# Shaping a nanobody against a DUF1844 protein

The target is a bacterial protein containing a DUF1844 domain, and the sequence used here may represent just one domain of it. The site is largely helical, mixing hydrophobic and polar side chains, with a loop at its edge. The binder is a nanobody of 115 residues. Nothing here has been tested at the bench: all structures and effects on binding are computed.

Target sequence: MDSEFFALVLMFQQSAMLHLGKMSNPSTGKTERNLVQAKMSVDILEMLSKKTKGNLDKDEEKFLANVLADAQLNYASEALKPGDPPESKKAPDVKSEAEEDGKAPAEDTGGDAPGQK

Starting nanobody: QVQLQESGGGLVQAGGSLRLSCAASGSISSLRYDTWYRQAPGKQREWVATMMPTGITIYASSVEGRFTLSRDNAKNTVYLQMNSLKPEDTAVYYCNLFQFFIFYWGQGTQVTVSS

Computed backbone of the complex, before any changes:
Amino acid sequence: MDSEFFALVLMFQQSAMLHLGKMSNPSTGKTERNLVQAKMSVDILEMLSKKTKGNLDKDEEKFLANVLADAQLNYASEALKPGDPPESKKAPDVKSEAEEDGKAPAEDTGGDAPGQK
Amino acid sequence: QVQLQESGGGLVQAGGSLRLSCAASGSISSLRYDTWYRQAPGKQREWVATMMPTGITIYASSVEGRFTLSRDNAKNTVYLQMNSLKPEDTAVYYCNLFQFFIFYWGQGTQVTVSS
């Protein structure tokens, strides 16, 4: 049993949640949504599952499978929300807020990460 | 600056129950991961259970069905309800909090299950 393995898995799960806008960036105090980066974190967990196949004990396999499934579900749920079309370039609306009439407030509310609890 | 304090350990007869507590102080995020590990004498540290921020709980095969992980957000406290205890559950139990890419550890609480 290698406790560092569990820690590594949680690091990428949290990275996915950060990029889904589910937590504030601790350096800026702001939530940001970047589905491309969130998907990368999920894809890394999936790659880890494939590359470690046959080399994990039963509990390590169970842990990774559950964490990956949770990350995939959260990604899919966020990808369906308004203001973030698939394969997204949403950043333009957010980055142009000063110029974006009618888009900035609505899209900010639609894409903003809800508080966790 | 997060500090964790475990409590609730002790001596119990086989078949009995204990509830461990892990109280967190400091700046605690709602997007947190709570894990219990245990270490028996002469053995490696063993993963016991994790609660994800989404509320999903995951248990090691050796404790599934007997242990239940829960959290009281108002008290910033995580609980491990341990039922149907066996002598093999004897260990020092450590709580762990992961948030903002930092792992915090408690100092451990002893659980001893006698036959």
């Amino acid at each position: 049993m290698d406790s560092e393995f569990f820690a590594l898995v949680l690091m990428f799960q949290q990275s996915a949640m950060l990029h889904l806008g589910k937590m504030s960036n601790p350096s800026t105090g702001k939530t940001e949504r970047n589905l491309v980066q969130a998907k990368m974190s999920v894809d890394i967990l999936e790659m880890l599952s494939k590359k470690t196949k046959g080399n994990l004990d039963k509990d390590e396999e169970k842990f990774l499978a559950n964490v990956l499934a949770d990350a995939q579900l959260n990604y899919a749920s966020e990808a369906l929300k308004p203001g973030d079309p698939p394969e997204s370039k949403k950043a333009p609306d957010v980055k142009s807020e000063a110029e974006e009439d009618g888009k900035a407030p609505a899209e900010d509310t639609g894409g903003d990460a809800p508080g966790q609890k | 600056q997060v500090q964790l304090q475990e409590s609730g350990g002790g001596l119990v007869q086989a078949g009995g129950s204990l509830r461990l507590s892990c109280a967190a102080s400091g700046s605690i995020s709602s997007l947190r991961y709570d894990t219990w590990y245990r270490q028996a004498p002469g053995k490696q540290r063993e993963w016991v259970a994790t609660m994800m921020p989404t509320g999903i709980t995951i248990y090691a095969s050796s404790v599934e069905g007997r242990f239940t992980l829960s959290r009281d957000n108002a008290k910033n406290t995580v609980y491990l309800q341990m039922n149907s205890l066996k002598p093999e559950d004897t260990a020092v139990y450590y709580c762990n909090l992961f948030q903002f890419f930092i792992f915090y550890w408690g100092q451990g609480t002893q659980v001893t299950v006698s036959s």

Residues are numbered sequentially along each chain, without an antibody numbering scheme. Target residues are labelled as such, and all others belong to the nanobody. Each candidate is made from, and compared with, the best design so far, called the template.

## 1. I56V

I56, in CDR2, rests against target D70. Binding under I56V is predicted to be preserved, and the template stays. The shorter valine has no steady contact, while E46 picks up target M1. A hydrocarbon touching a charged side chain probably contributes little.

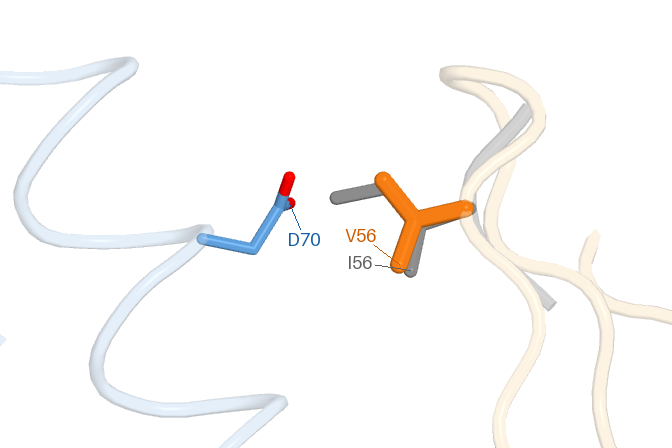
I56V beside target D70, with the old side chain gray, the new one orange and target residues blue. Dashes in these pictures mark polar contacts in a single prediction; only those that persist from model to model count as bonds in the text.

## 2. Y59K

Y59, in CDR2, hydrogen-bonds to target K62 through its backbone. On this prediction, Y59K would make binding about the same, so it is not adopted. Lysine keeps the bond, as expected of an interaction that does not use the side chain.

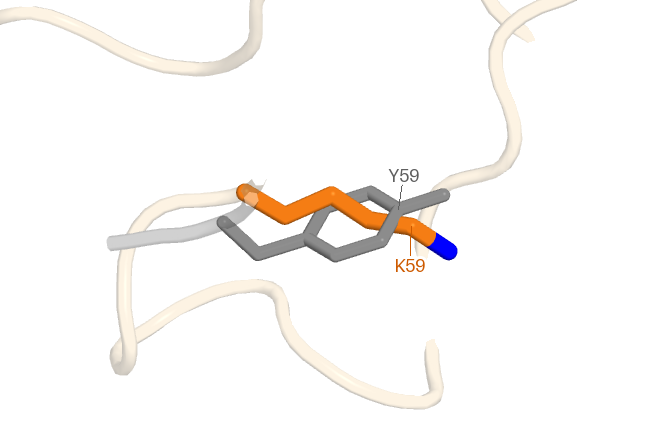
Y59K, with no target residue close enough to be drawn.

## 3. I58R

I58, in CDR2, lies against target K62, F63 and N66. Once I58R is in the sequence, predicted affinity is far lower, and the swap is dropped. Arginine still reaches target F63 and N66, but the nanobody changes position: T50 loses target F63, and M52 loses target V67 and D70. A long, positive side chain may fit poorly next to the target's lysine.

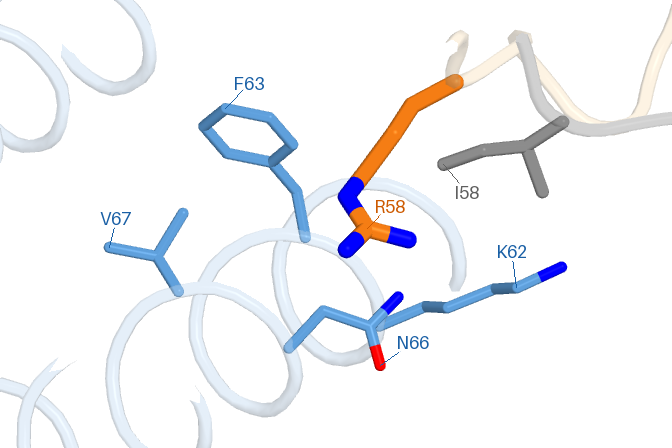
I58R with target K62, F63, N66 and V67.

## 4. Y33S/F101L

Y33, in CDR1, touches target L10, Q13 and Q14, hydrogen-bonding to Q13 and the backbone of Q14. F101, in CDR3, covers target Q14, S15 and L18, and its backbone bonds to that same Q14. For the binder carrying Y33S/F101L, the modelled association is disfavored relative to the template, which stays.

Serine keeps only target L10, and leucine touches only target M11. F98 gains a backbone bond to target Q14, apparently too little to replace two aromatic rings. This candidate cannot apportion the loss between the swaps.

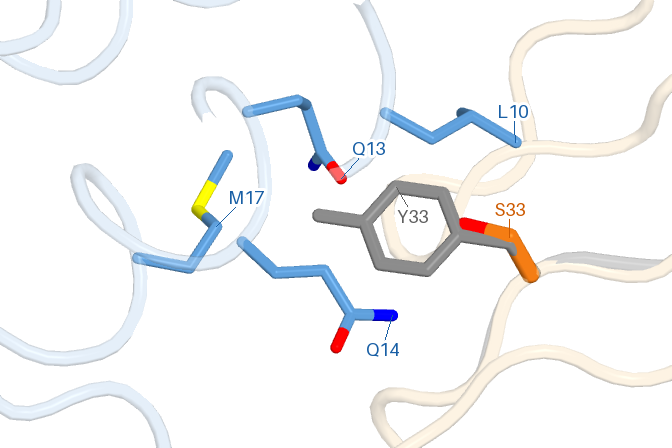
Y33S with target L10, Q13, Q14 and M17.

## 5. L31A/M52F

L31, in CDR1, touches target M17 and M23, while M52, in CDR2, meets target Q13, V67 and D70. Binding under L31A/M52F is predicted to be essentially preserved, and neither swap is kept. Alanine loses target M17, phenylalanine loses target D70, and F100 parts from target M23. Either these contacts matter little or the swaps offset each other.

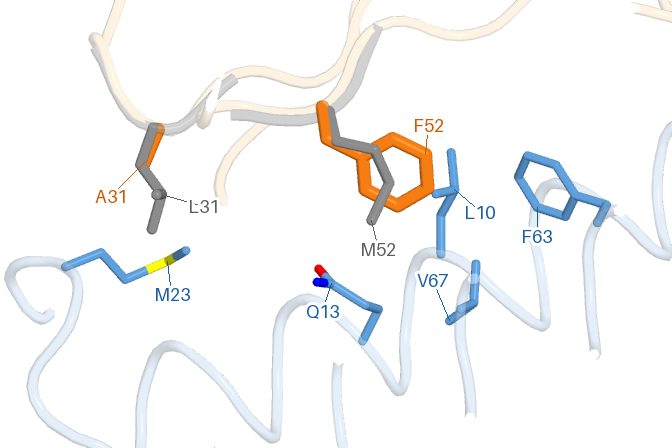
L31A/M52F with target L10, Q13, M23, F63 and V67, the old binder overlaid on the new pose.

## 6. T50I/F103L

T50, in CDR2, touches target F63, and F103, in CDR3, lies over target A7 and M11. On this prediction, T50I/F103L would make binding much weaker, so the template stands.

Isoleucine reaches target F6 and L10 as well as F63, but the nanobody resettles, separating I58 from target F63 and M52 from target D70. Leucine merely grazes target A7. Crowding at 50, lost coverage at 103, or both could be responsible.

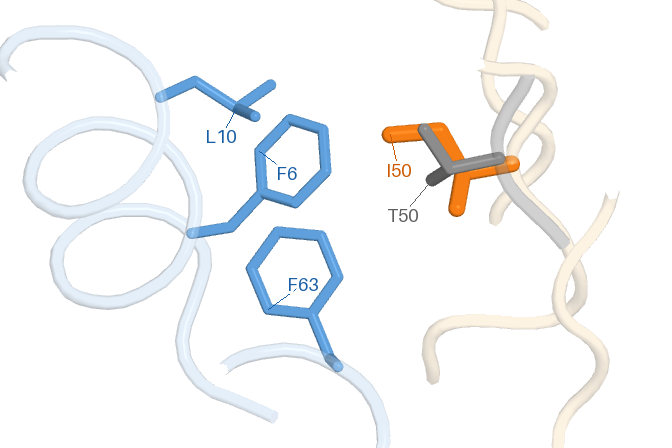
T50I with target F6, L10 and F63.

## 7. S29T

S29, in CDR1, has no lasting contact with the target. Once S29T is in the sequence, predicted affinity is about unchanged, and the swap is set aside. Threonine also stays clear, so its extra methyl group probably has nothing to work against. Elsewhere, I58 loses target K62 at no evident cost.

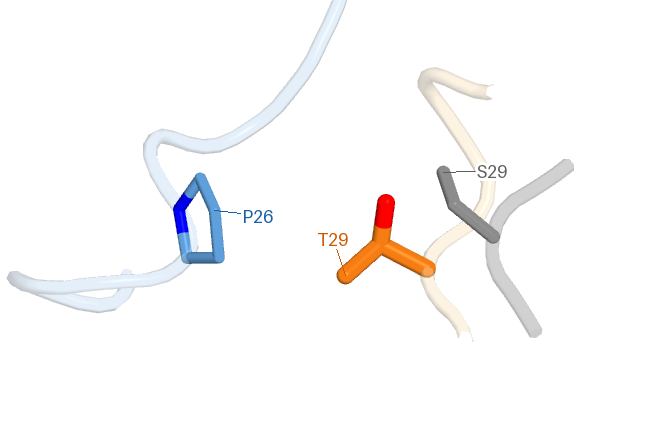
S29T with target P26.

## 8. S30E/Q99H

S30, in CDR1, makes no steady contact, and Q99, in CDR3, only brushes target Q14. For the binder carrying S30E/Q99H, the computed association is on par with the template, which remains. Glutamate finds no regular partner, and histidine brushes the same glutamine. Both positions seem too peripheral for these changes to register.

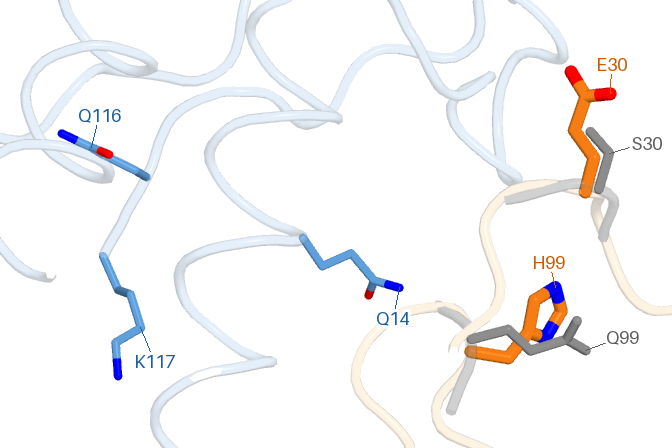
S30E/Q99H with target Q14, Q116 and K117.

## 9. L31F

L31 sits against target M17 and M23. Binding under L31F is predicted to improve, and this candidate becomes the template. Phenylalanine keeps both methionines and adds target K22, while framework Q44 gains a hydrogen bond to the backbone of target M1.

Methionine and the hydrocarbon stem of lysine are good partners for a ring. Since the earlier alanine candidate showed no clear penalty, this patch looks like an optional gain more than an essential anchor.

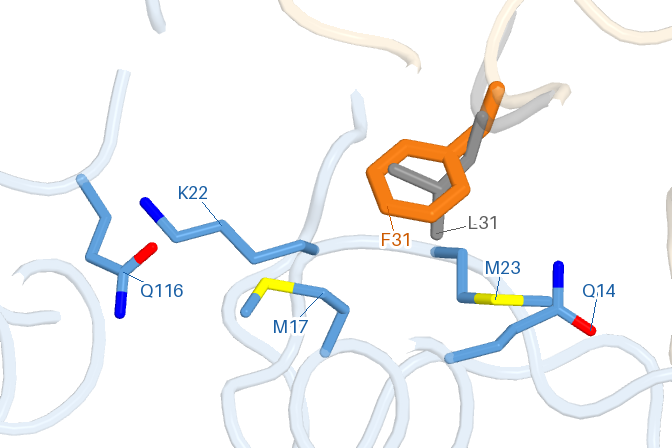
L31F with target Q14, M17, K22, M23 and Q116.

## 10. Y33M

In the new template, Y33 touches target L10, Q13 and Q14 and hydrogen-bonds to Q13. On this prediction, Y33M would make binding far weaker, and it is discarded. Methionine still meets target L10 and Q13, but the hydrogen bond and the Q14 contact vanish. Neighboring F31 also loses target M17. A flexible hydrophobic chain apparently cannot replace a rigid ring with a polar tip.

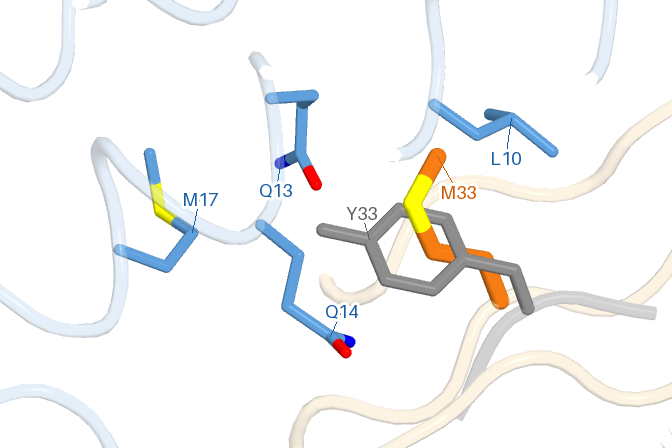
Y33M with target L10, Q13, Q14 and M17.

## 11. F98W/F100N

Both positions are in CDR3: F98 covers target L10, M11 and Q14, and F100 touches target M23 and P26. Once F98W/F100N is in the sequence, predicted affinity is far lower, so the pair is dropped.

Tryptophan keeps target L10 and M11 and hydrogen-bonds to target Q14, while asparagine keeps only target P26. F103 loses target M11, perhaps displaced by the larger ring, although this candidate alone cannot assign blame.

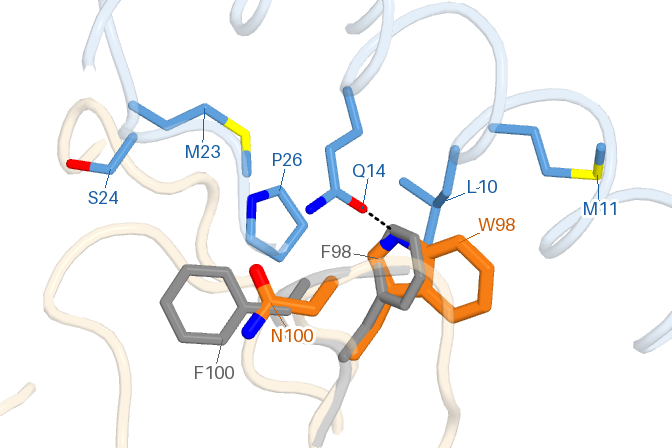
F98W/F100N with target L10, M11, Q14, M23, S24 and P26.

## 12. T50W/F101Y

T50 touches target F63. F101 spans target Q14, S15 and L18, with a backbone bond to Q14. For the binder carrying T50W/F101Y, the modelled association is strongly disfavored, and the template is unchanged.

Tryptophan spreads over target F6, L10, F63 and V67, but the binding geometry changes, and framework Y37 and W47 lose target S3 and F6, respectively. Tyrosine keeps the backbone bond, yet its side chain meets target M11 instead of the former partners. Either swap could be at fault, and enlarging one residue's footprint evidently guarantees nothing.

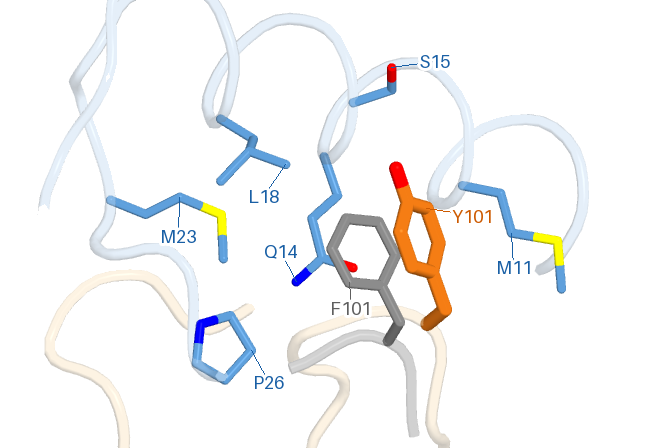
F101Y with target M11, Q14, S15, L18, M23 and P26.

## 13. F98Q

F98 lies across target L10, M11 and Q14. Binding under F98Q is predicted to be impaired, and phenylalanine is retained. Glutamine touches target A7 and L10 and hydrogen-bonds to the backbone of A7, but gives up target M11 and Q14. M52 also loses target V67. The new bond probably cannot repay the loss of a ring on this partly hydrophobic surface.

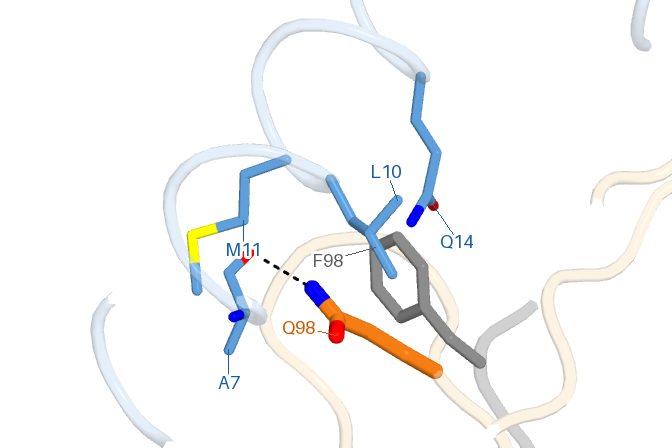
F98Q with target A7, L10, M11 and Q14.

## 14. T54S/I58N

In CDR2, T54 grazes target D70, and I58 now touches target F63 and N66. On this prediction, T54S/I58N would make binding stronger, and both swaps enter the template.

Serine has no steady contact. Asparagine keeps target F63 and forms a hydrogen bond to target N66. Framework R45 gains a bond to target S3, while M52 loses target V67 and D70, and Y59 its bond to target K62. A compact, neutral amide plausibly suits this spot better than arginine did, though neither swap is tested alone.

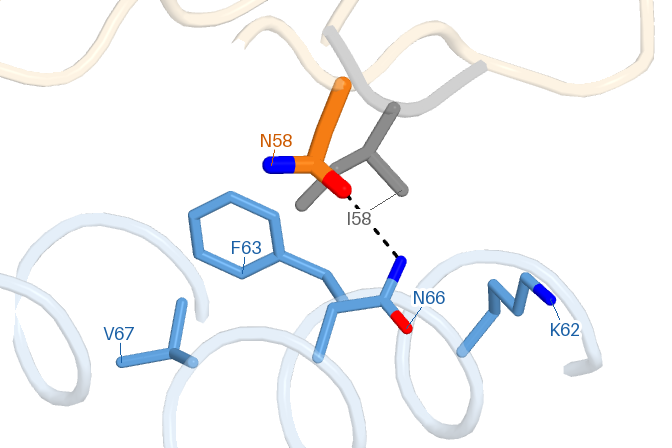
I58N with target K62, F63, N66 and V67.

## 15. Y33I

Y33 contacts target L10, Q13 and Q14, with hydrogen bonds to Q13 and the backbone of Q14. Once Y33I is in the sequence, predicted affinity is much lower, and the swap is rejected. Isoleucine reaches only target L10, and R45 loses its bond to target S3. Serine, methionine and isoleucine all forfeit tyrosine's hydrogen bonding, suggesting that both its reach and its hydroxyl matter.

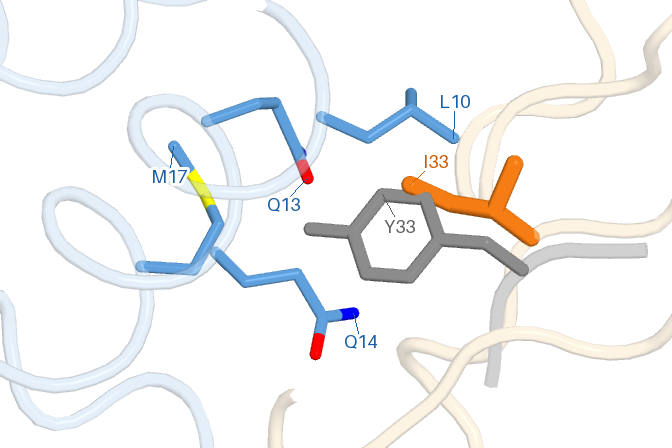
Y33I with target L10, Q13, Q14 and M17.

## 16. F101L

F101 covers target Q14, S15 and L18 and bonds to Q14 through its backbone. For the binder carrying F101L, the computed association is strongly disfavored, so the template stays. Leucine preserves the backbone bond but none of the side-chain packing. With this swap now isolated, the likely lesson is that hydrophobicity is not enough without the ring's length and flat face.

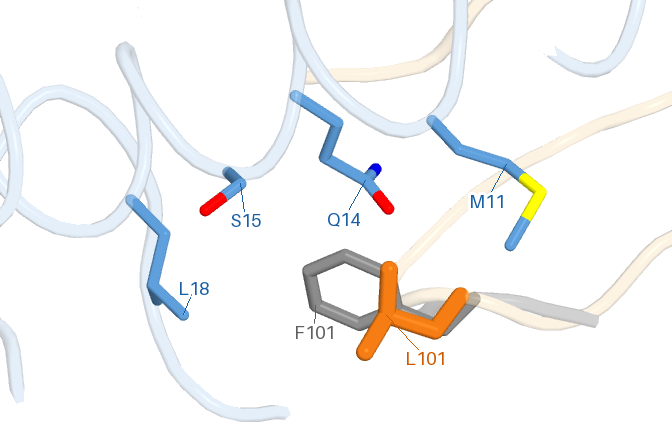
F101L with target M11, Q14, S15 and L18.

## 17. F100N

F100 touches target M23 and P26. Binding under F100N is predicted to improve, making this the template. Asparagine keeps only target P26, but the nanobody reseats so that F101 also reaches that proline and M52 meets target L10, while W47 leaves target M1.

The smaller residue may let its neighbors settle better, though the contacts do not establish this. The result points to F98W as the liability in candidate 11, with the caveat that the template has since changed.

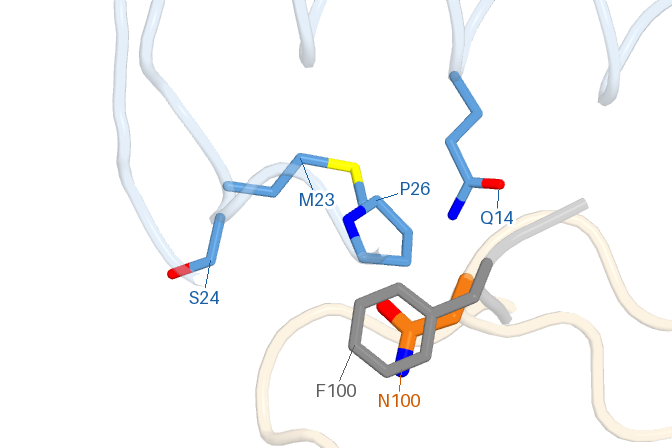
F100N with target Q14, M23, S24 and P26.

## 18. T50S

T50 now touches target L10 and F63. On this prediction, T50S would make binding far weaker, and threonine stays. Serine meets target F6 instead, and the nanobody moves, with W47 losing target F63 and F101 losing target P26. Candidates with larger residues here also moved, albeit with second swaps, so threonine may be a closely fitted spacer.

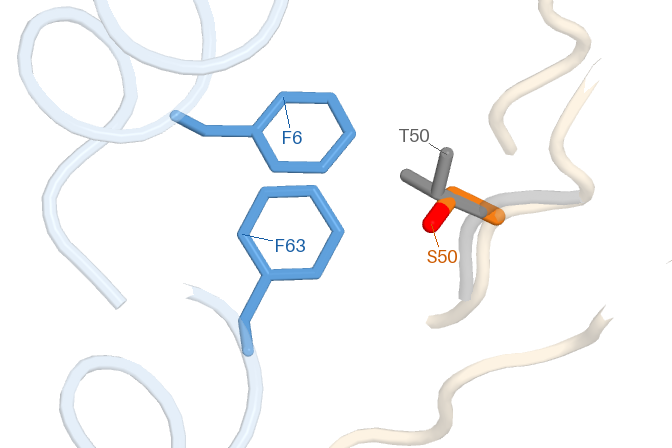
T50S with target F6 and F63, the old binder overlaid on the new pose.

## What this target wants from a binder

The best design is candidate 17, which carries L31F/T54S/I58N/F100N. It is predicted to bind far better than the starting nanobody, and its interface is modelled with confidence.

Final nanobody: QVQLQESGGGLVQAGGSLRLSCAASGSISSFRYDTWYRQAPGKQREWVATMMPSGITNYASSVEGRFTLSRDNAKNTVYLQMNSLKPEDTAVYYCNLFQNFIFYWGQGTQVTVSS

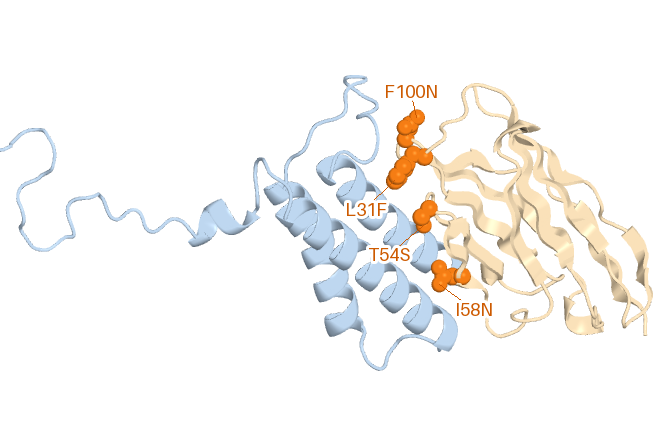
The whole final complex, with the target pale blue, the binder pale orange and side chains that differ from the start shown as orange spheres.

The predictions favor aromatic residues along the target helix running from A7 to L18. Y33 supplies a ring and a hydrogen bond to target Q13, F98 covers target L10, M11 and Q14, and F101 extends to target S15, L18 and P26. F103 covers target A7 and M11, though its importance is never isolated. At the edge, phenylalanine at 31 suits target M17, K22 and M23, while position 100 does better with a smaller asparagine.

Around target F63, they favor modest size: threonine at 50 and, as part of a paired change, asparagine at 58 bonding to target N66. The framework completes the interface, with W47 against target F6, D59 and F63, R45 and S61 hydrogen-bonding to target S3 and D59, respectively, and E64 forming a salt bridge with target K62. These framework positions are not varied.

The changes to avoid, on these predictions, are removing the rings at 33, 98 or 101, placing arginine at 58, and shrinking 50. Added bulk at 50 or 98 is also suspect. The swaps tried at 29, 30, 56, 59 and 99 make little predicted difference.